# Mutating a minibinder against a pentatricopeptide repeat protein

Target sequence: MRESGLEPDSATFVSVLSAFAQTGAISLGSWVHQYIVCEGIDLNVKLGTALINLYSRCGDVGKAREVFDKMKETNVAAWTAMISAYGTHGYGKEASITF

Starting binder, 69 residues: PSKELLKLIVKVLIAIQMRKAGNSKISKEELAKEAKKEIEDAFKKSGGKISKEEKKEAFEVVEEVVYAN

The two are predicted to dock like this:
Amino acid sequence: MRESGLEPDSATFVSVLSAFAQTGAISLGSWVHQYIVCEGIDLNVKLGTALINLYSRCGDVGKAREVFDKMKETNVAAWTAMISAYGTHGYGKEASITF
Amino acid sequence: PSKELLKLIVKVLIAIQMRKAGNSKISKEELAKEAKKEIEDAFKKSGGKISKEEKKEAFEVVEEVVYAN
């Protein structure tokens, strides 16, 4: 059952974080992330993946990994986001294929 | 930051992003002006729960979200 009230819902957070990820606006996304933590909002798979994409796009792969580690459930999208983060931003050790 | 500042900033960020997604005709200057007015109004209604420094910080966030790409 959805909450009736003035608070943003999870889908709104995902939408806003996705927009900030597209522009690389890590500081703006960090405000939203701080709010999520402060209000105790759970990181479901969609919200966690949005945060991973945000931090990956902004070059903060370490924060993306912190988010990933805090997610209790992950899916292909979350794993794909982390793999892309390591490959895109020069963390090639984690993305390298060892033969 | 205080809970009141976090709530205000997130509300303003959401509003700005919705305006940008839904209507590309508003100028950046007008969008910033609207957002700063909302912050000023919230500051006055807060009864001191939002400090002057926190208001200034919120203004800086508006500048970033409106003008930075």
């Amino acid at each position: 059952m959805r909450e009736s009230g003035l608070e943003p819902d999870s889908a709104t957070f995902v939408s806003v974080l996705s927009a900030f990820a597209q522009t690389g606006a890590i500081s703006l996304g960090s405000w939203v992330h701080q709010y999520i933590v402060c209000e105790g909002i759970d990181l479901n798979v969609k919200l966690g993946t949005a945060l991973i994409n945000l931090y990956s796009r902004c070059g903060d792969v370490g924060k993306a990994r912190e988010v990933f580690d805090k997610m209790k459930e992950t899916n292909v999208a979350a794993w794909t986001a982390m793999i892309s983060a390591y490959g895109t931003h020069g963390y090639g050790k984690e993305a390298s294929i060892t033969f | 930051p205080s809970k009141e500042l976090l709530k205000l900033i997130v509300k303003v960020l959401i509003a700005i992003q919705m305006r940008k997604a839904g209507n590309s005709k508003i100028s950046k200057e007008e969008l910033a002006k609207e957002a700063k007015k909302e912050i000023e109004d919230a500051f006055k209604k807060s009864g001191g729960k939002i400090s002057k420094e926190e208001k200034k910080e919120a203004f800086e966030v508006v500048e970033e979200v409106v003008y930075a790409n």

The target came from a pentatricopeptide repeat-containing protein of Cardamine amara subsp. amara. Its site was mostly helical and largely hydrophobic. The binder's first helix ran across target Phe20, Trp31 and Tyr35, while its third helix met target Phe20, Ser27, Leu28 and Trp31.

All structures and binding outcomes here were computed, and none was measured. Each mutant was compared with its parent, the best design up to that point.

## Leu6Phe/Ile9His/Gln17Ile

In the binder's first helix, Leu6 touched target Trp31, Gln34 and Cys38, Ile9 touched target Trp31, and Gln17 touched target Val16 and Phe20. Predicted affinity diminished sharply versus the parent. No reliable complex emerged, and the loss could not be assigned to any one mutation.

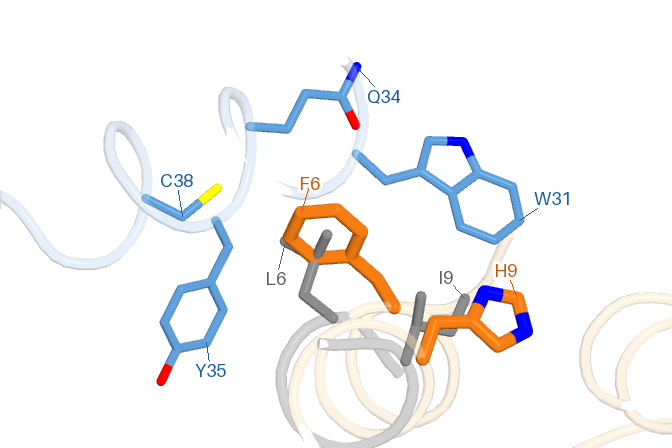
Leu6Phe/Ile9His near target Trp31, Gln34 and Cys38, with old side chains gray, new ones orange and target residues blue. Here and below, any dashes link polar atoms that lie close in one sampled model; a bond that most other predictions lack is treated as absent in the text.

## Gln17Met

This mutation replaced the amide side chain lying against target Val16 and Phe20 with a thioether. The result was a far worse predicted binder. It had no dependable pose, and the parent's contacts did not explain why methionine fared badly beside nonpolar neighbors.

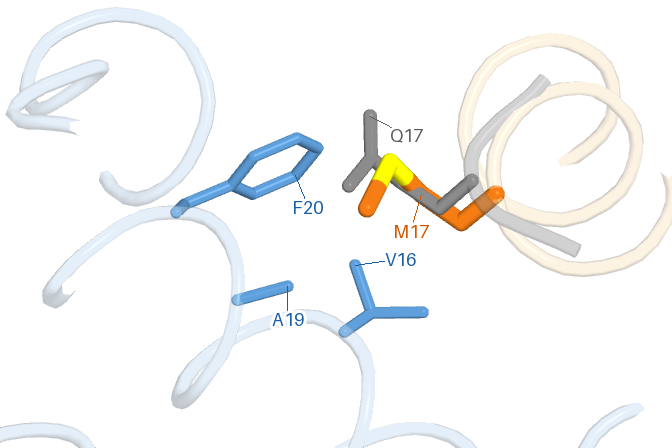
Gln17Met beside target Val16, Ala19 and Phe20.

## Ile9Met

Binder Ile9 rested against target Trp31. In the Ile9Met mutant, modelled recognition of the target was much poorer than in the parent. The binder could not be placed with confidence. A compact, β-branched side chain may have suited the indole ring better than long, flexible methionine.

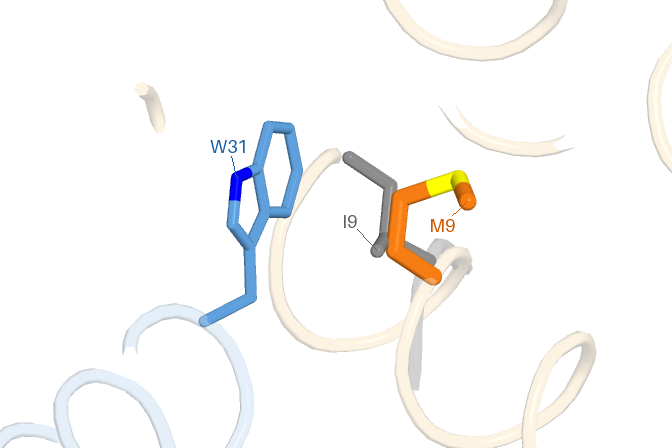
Ile9Met beside target Trp31.

## Pro1Tyr

Pro1, just ahead of the binder's first helix, also leaned on target Trp31. As I read the prediction, Pro1Tyr was a large loss for binding. The pose became uncertain, perhaps because a bulky phenol did not fit among the side chains already surrounding the tryptophan.

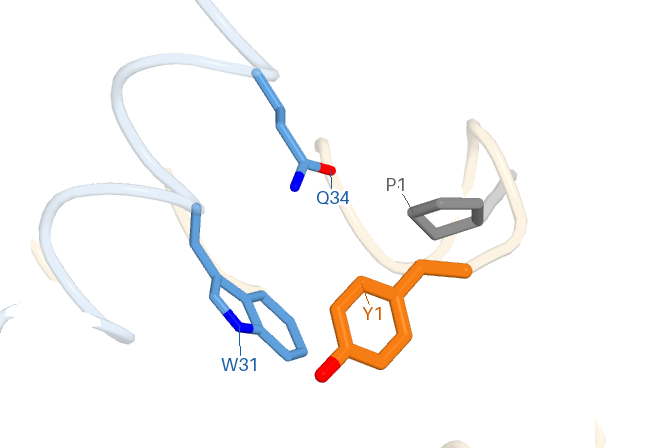
Pro1Tyr near target Trp31 and Gln34.

## Lys3Arg

Lys3, early in the binder's first helix, lay against target Cys38. The predicted consequence of Lys3Arg for complex formation was a gain. Arginine kept that contact and added a salt bridge to target Glu39, probably helped by its longer reach and broad guanidinium group. This mutant became the parent.

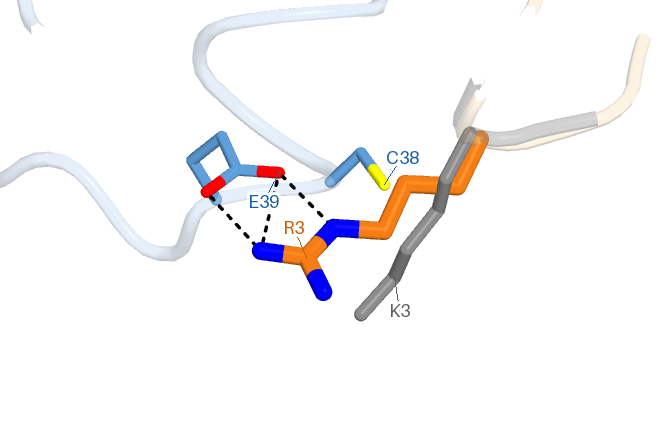
Lys3Arg with target Cys38 and Glu39.

## Val61Asp

Val61 met target Trp31 from the binder's third helix. Val61Asp was predicted to weaken binding greatly. No trustworthy pose remained, plausibly because burying a carboxylate against an aromatic ring strips away its water without supplying a countercharge.

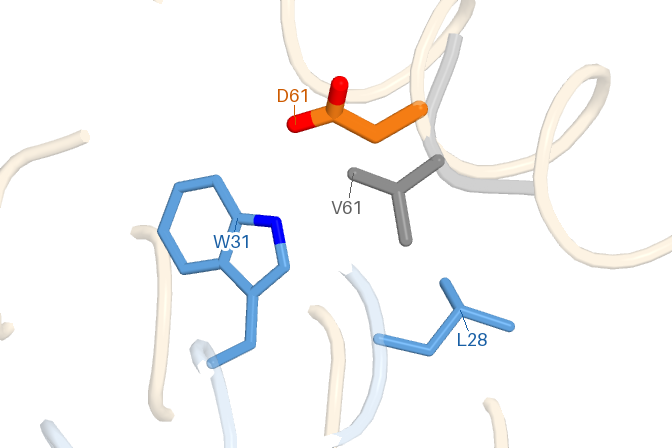
Val61Asp laid onto the parent's pose, near target Leu28 and Trp31.

## Met18Ala

Met18, in the binder's first helix, only grazed target Thr12. Predicted affinity was roughly retained from the parent. Alanine made no lasting target contact, suggesting that methionine had contributed little. The mutation was not kept.

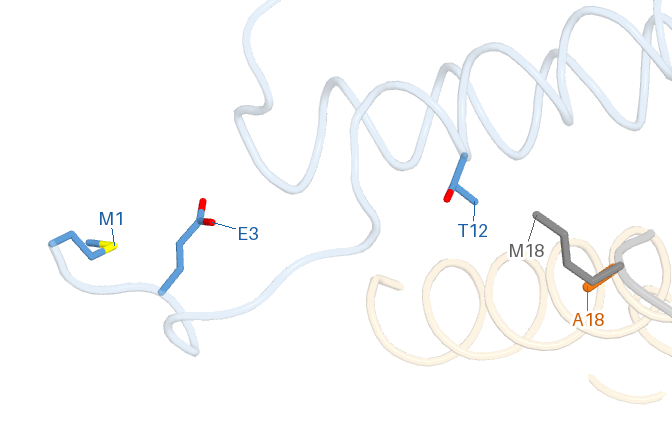
Met18Ala with target Met1, Glu3 and Thr12.

## Val65Ala

Val65, in the binder's third helix, sat against target Phe20 and Leu28. Val65Ala gave a better predicted binder. Alanine only brushed target Leu28, but binder Leu13 now reached that residue too. The smaller side chain may have let the helices settle more comfortably, and alanine also favors helix formation. This mutant became the parent.

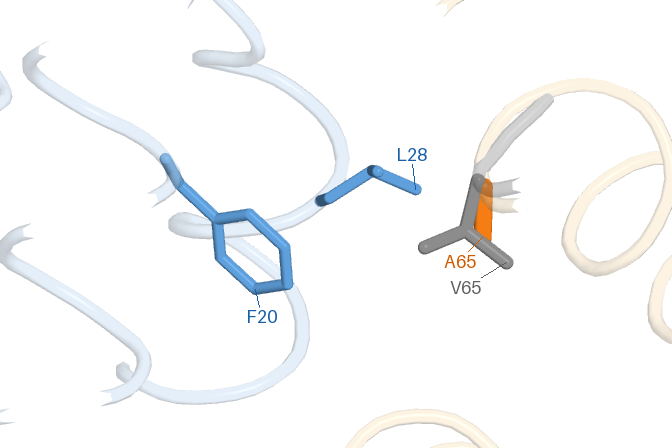
Val65Ala beside target Phe20 and Leu28.

## Leu6Pro/Ile9Val/Gln17Met

Binder Leu6 and Ile9 both touched target Trp31, while Gln17 covered target Val16 and Phe20. In this mutant, computed recognition was far poorer than in the parent.

Binder Val9 and Met17 kept their predecessors' partners, but Pro6 touched only target Gln34 and Tyr35. Binder Pro1 left target Trp31, and Arg3 lost its salt bridge. Proline may have distorted the helix, although Gln17Met had already been costly alone.

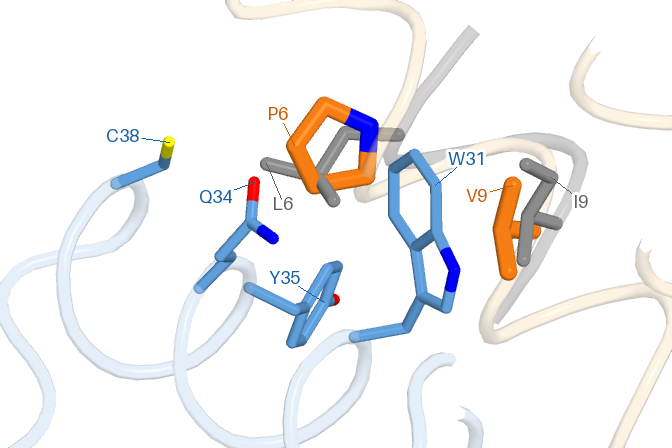
Leu6Pro/Ile9Val near target Trp31, Gln34, Tyr35 and Cys38.

## Arg3Met/Leu5Val/Glu57Pro

Binder Arg3 paired with target Glu39, while binder Leu5 and Glu57 touched target Trp31. To my eye, this combination was a heavy predicted loss for binding. No credible pose emerged. Removing the positive charge and putting proline into the third helix were both plausible causes.

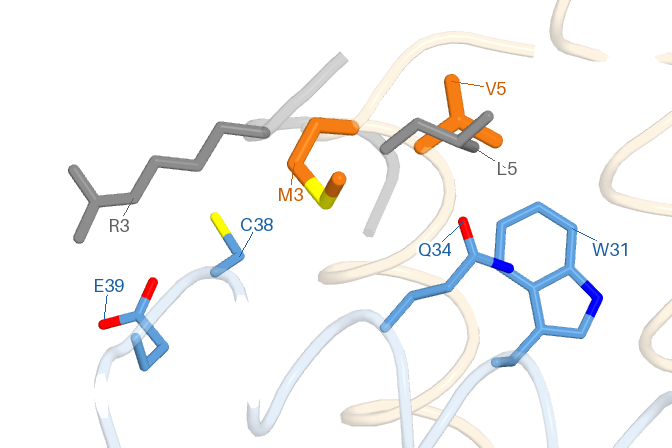
Arg3Met/Leu5Val laid onto the parent's pose, near target Trp31, Cys38 and Glu39.

## Leu5Gln/Ala35His/Ile39Val

Binder Leu5 touched target Trp31, whereas Ala35 and Ile39, in the binder's second helix, had no consistent target partners. The computed consequence for complex formation was a gain.

Binder Gln5 still lay against the tryptophan, His35 and Val39 stayed out of contact, and Lys7 loosened from target Tyr35. These contacts did not explain the improvement, and no single mutation could be credited. All three passed into the new parent.

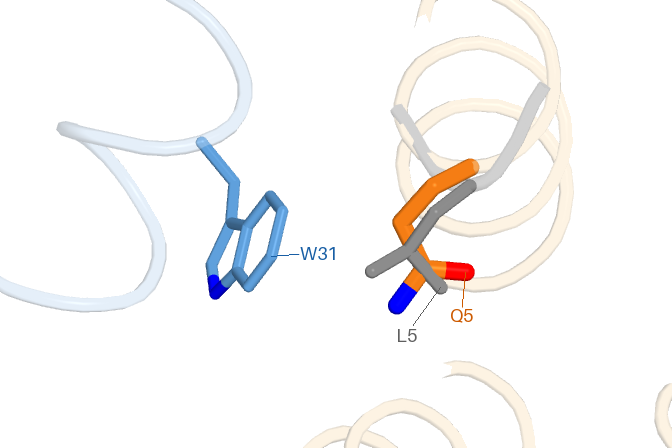
Leu5Gln beside target Trp31.

## Ile9Val

This mutation shortened binder Ile9, a neighbor of target Trp31, by one carbon. It left predicted binding essentially unchanged. Valine preserved the contact, consistent with a preference for β-branched side chains here. The parent kept isoleucine.

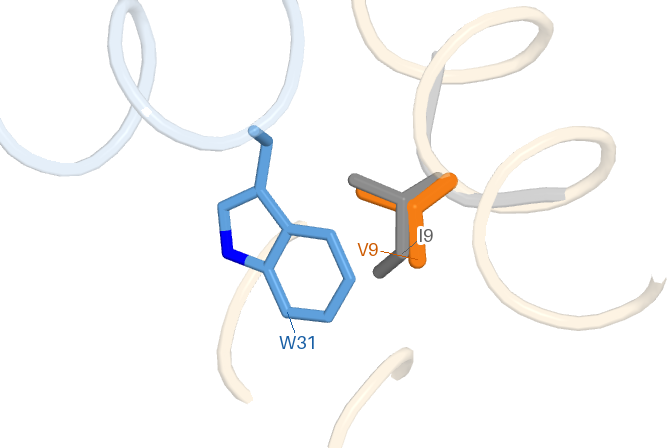
Ile9Val beside target Trp31.

## Arg3Tyr/Lys7Phe/Glu64Trp

Binder Arg3 bridged to target Glu39, and Lys7 skimmed target Tyr35 and Glu39. Binder Glu64 hydrogen-bonded to target Ser27 and lay against target Leu28. Expected affinity diminished steeply versus the parent. The complex was uncertain, possibly because the three aromatics added bulk while sacrificing polar pairings.

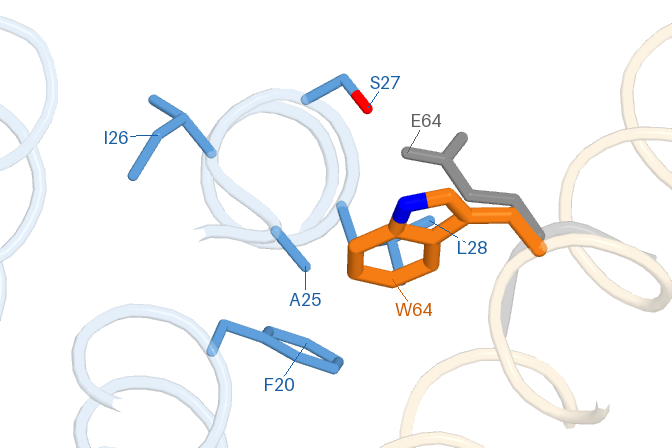
Glu64Trp laid onto the parent's pose, near target Phe20, Ser27 and Leu28.

## Ala65Tyr

Binder Ala65 made only glancing contact with target Leu28. Ala65Tyr produced a much worse predicted binder. Tyrosine pressed against target Phe20 and Leu28, but binder Gln17 lost its contact with that phenylalanine. The large ring probably crowded its neighbors, so a local gain in contact came at a cost elsewhere.

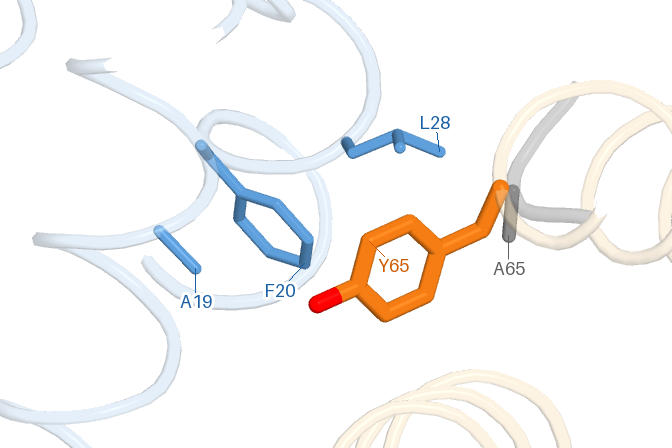
Ala65Tyr with target Ala19, Phe20 and Leu28.

## Ile9Ala/Leu13Ile/Glu57Tyr

Binder Ile9 and Glu57 touched target Trp31, and Leu13 touched target Phe20 and Leu28. In this mutant, predicted recognition was much poorer than in the parent.

Binder Ile13 added a contact with target Trp31, but binder Pro1, Gln5 and Ala9 no longer held that ring, and Tyr57 scarcely reached it. The unravelling of this cluster likely drove the loss, though no one mutation was isolated.

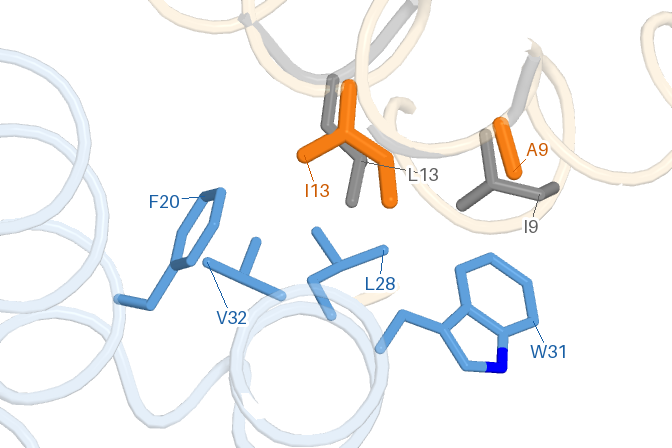
Ile9Ala/Leu13Ile near target Phe20, Leu28, Trp31 and Val32.

## Gln5Leu/Gln17Leu/Ala68Leu

Binder Gln5 touched target Trp31, Gln17 touched target Val16 and Phe20, and Ala68, in the binder's terminal loop, had no regular partner. As I see it, the combination was close to a non-event for predicted binding.

Binder Leu5 and Leu17 kept the old contacts, and Leu68 reached target Phe20, Thr23 and Ala25, but binder Glu57 left target Trp31. Gains and losses may have cancelled. The parent stayed.

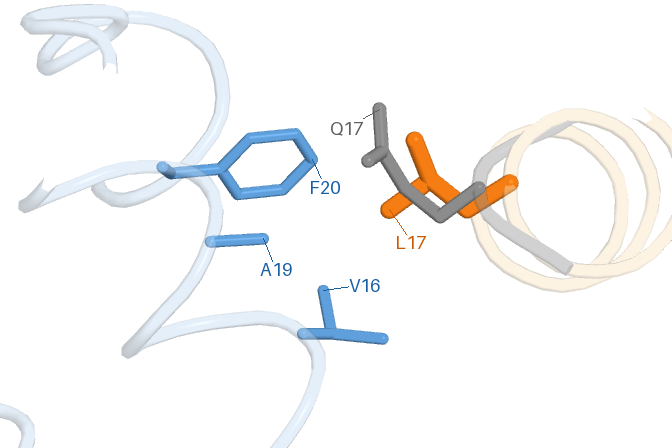
Gln17Leu beside target Val16, Ala19 and Phe20.

## Lys7Arg

Lys7, in the binder's first helix, lightly touched target Tyr35 and Glu39. Lys7Arg made little difference to modelled complex formation. Arginine formed salt bridges with target Glu7 and Glu39, but the costs of shedding water and fixing a flexible side chain may have offset them. It was not carried forward.

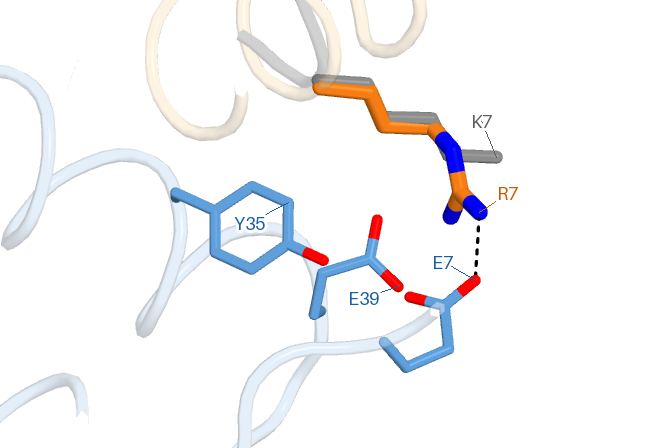
Lys7Arg with target Glu7, Tyr35 and Glu39.

## Val10Ile/Leu13Tyr/Glu57Arg

Binder Val10 met target Tyr35, Leu13 met target Phe20 and Leu28, and Glu57 met target Trp31. Together the mutations severely weakened predicted binding. No reliable arrangement emerged. Tyrosine might have overfilled the middle of the interface, but its effect could not be separated from the larger isoleucine or the charge reversal.

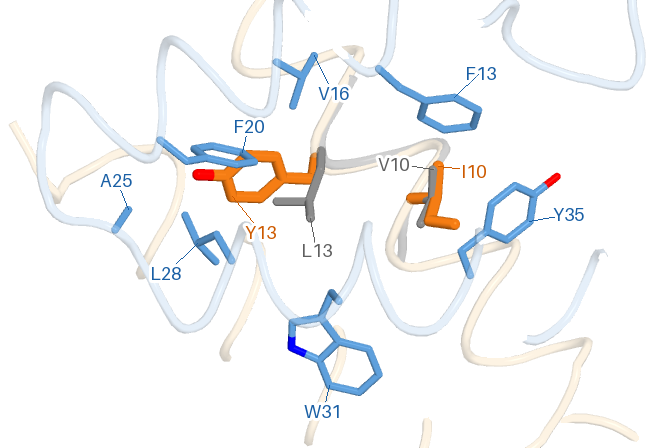
Val10Ile/Leu13Tyr laid onto the parent's pose, near target Phe20, Leu28, Trp31 and Tyr35.

## The final design

The best design carried Lys3Arg/Leu5Gln/Ala35His/Ile39Val/Val65Ala. It was predicted to bind far better than the starting binder, with a confidently modelled interface.

Final sequence: PSREQLKLIVKVLIAIQMRKAGNSKISKEELAKEHKKEVEDAFKKSGGKISKEEKKEAFEVVEEAVYAN

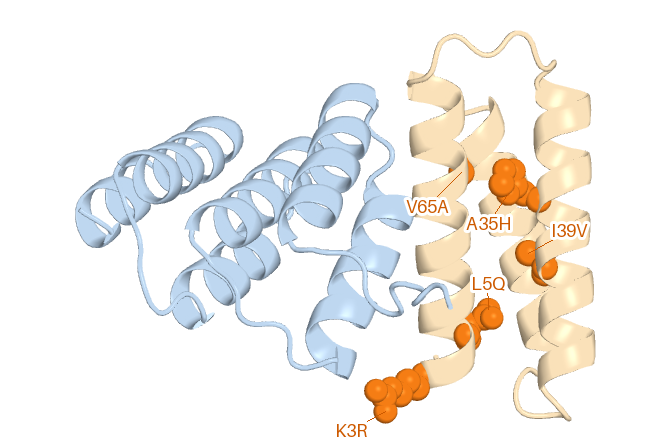
The final complex, with the target pale blue, the binder pale orange and side chains that differ from the start as orange spheres.

## What the target wanted from a binder

The predictions favored surrounding target Trp31 with binder Pro1, Gln5, Leu6, Ile9, Glu57 and Val61. Position 9 suited isoleucine or valine, position 61 suited nonpolar valine, and position 5 accommodated glutamine or leucine. Binder Val10, Leu13, Ile14 and Gln17 extended the packing across the site.

Near target Phe20 and Leu28, the models preferred a small alanine at binder position 65. Their favored design also paired binder Arg3 with target Glu39 and binder Glu64 with target Ser27.

The predictions disfavored methionine at binder positions 9 and 17, tyrosine at 1 and 65, and aspartate at 61. Prolines within helices were also suspect, though tried only alongside other mutations. Extra contacts from binder positions 7 and 68 came without a clear predicted gain, so preserving the close fit around target Trp31 and Phe20 appeared to matter more than enlarging the interface.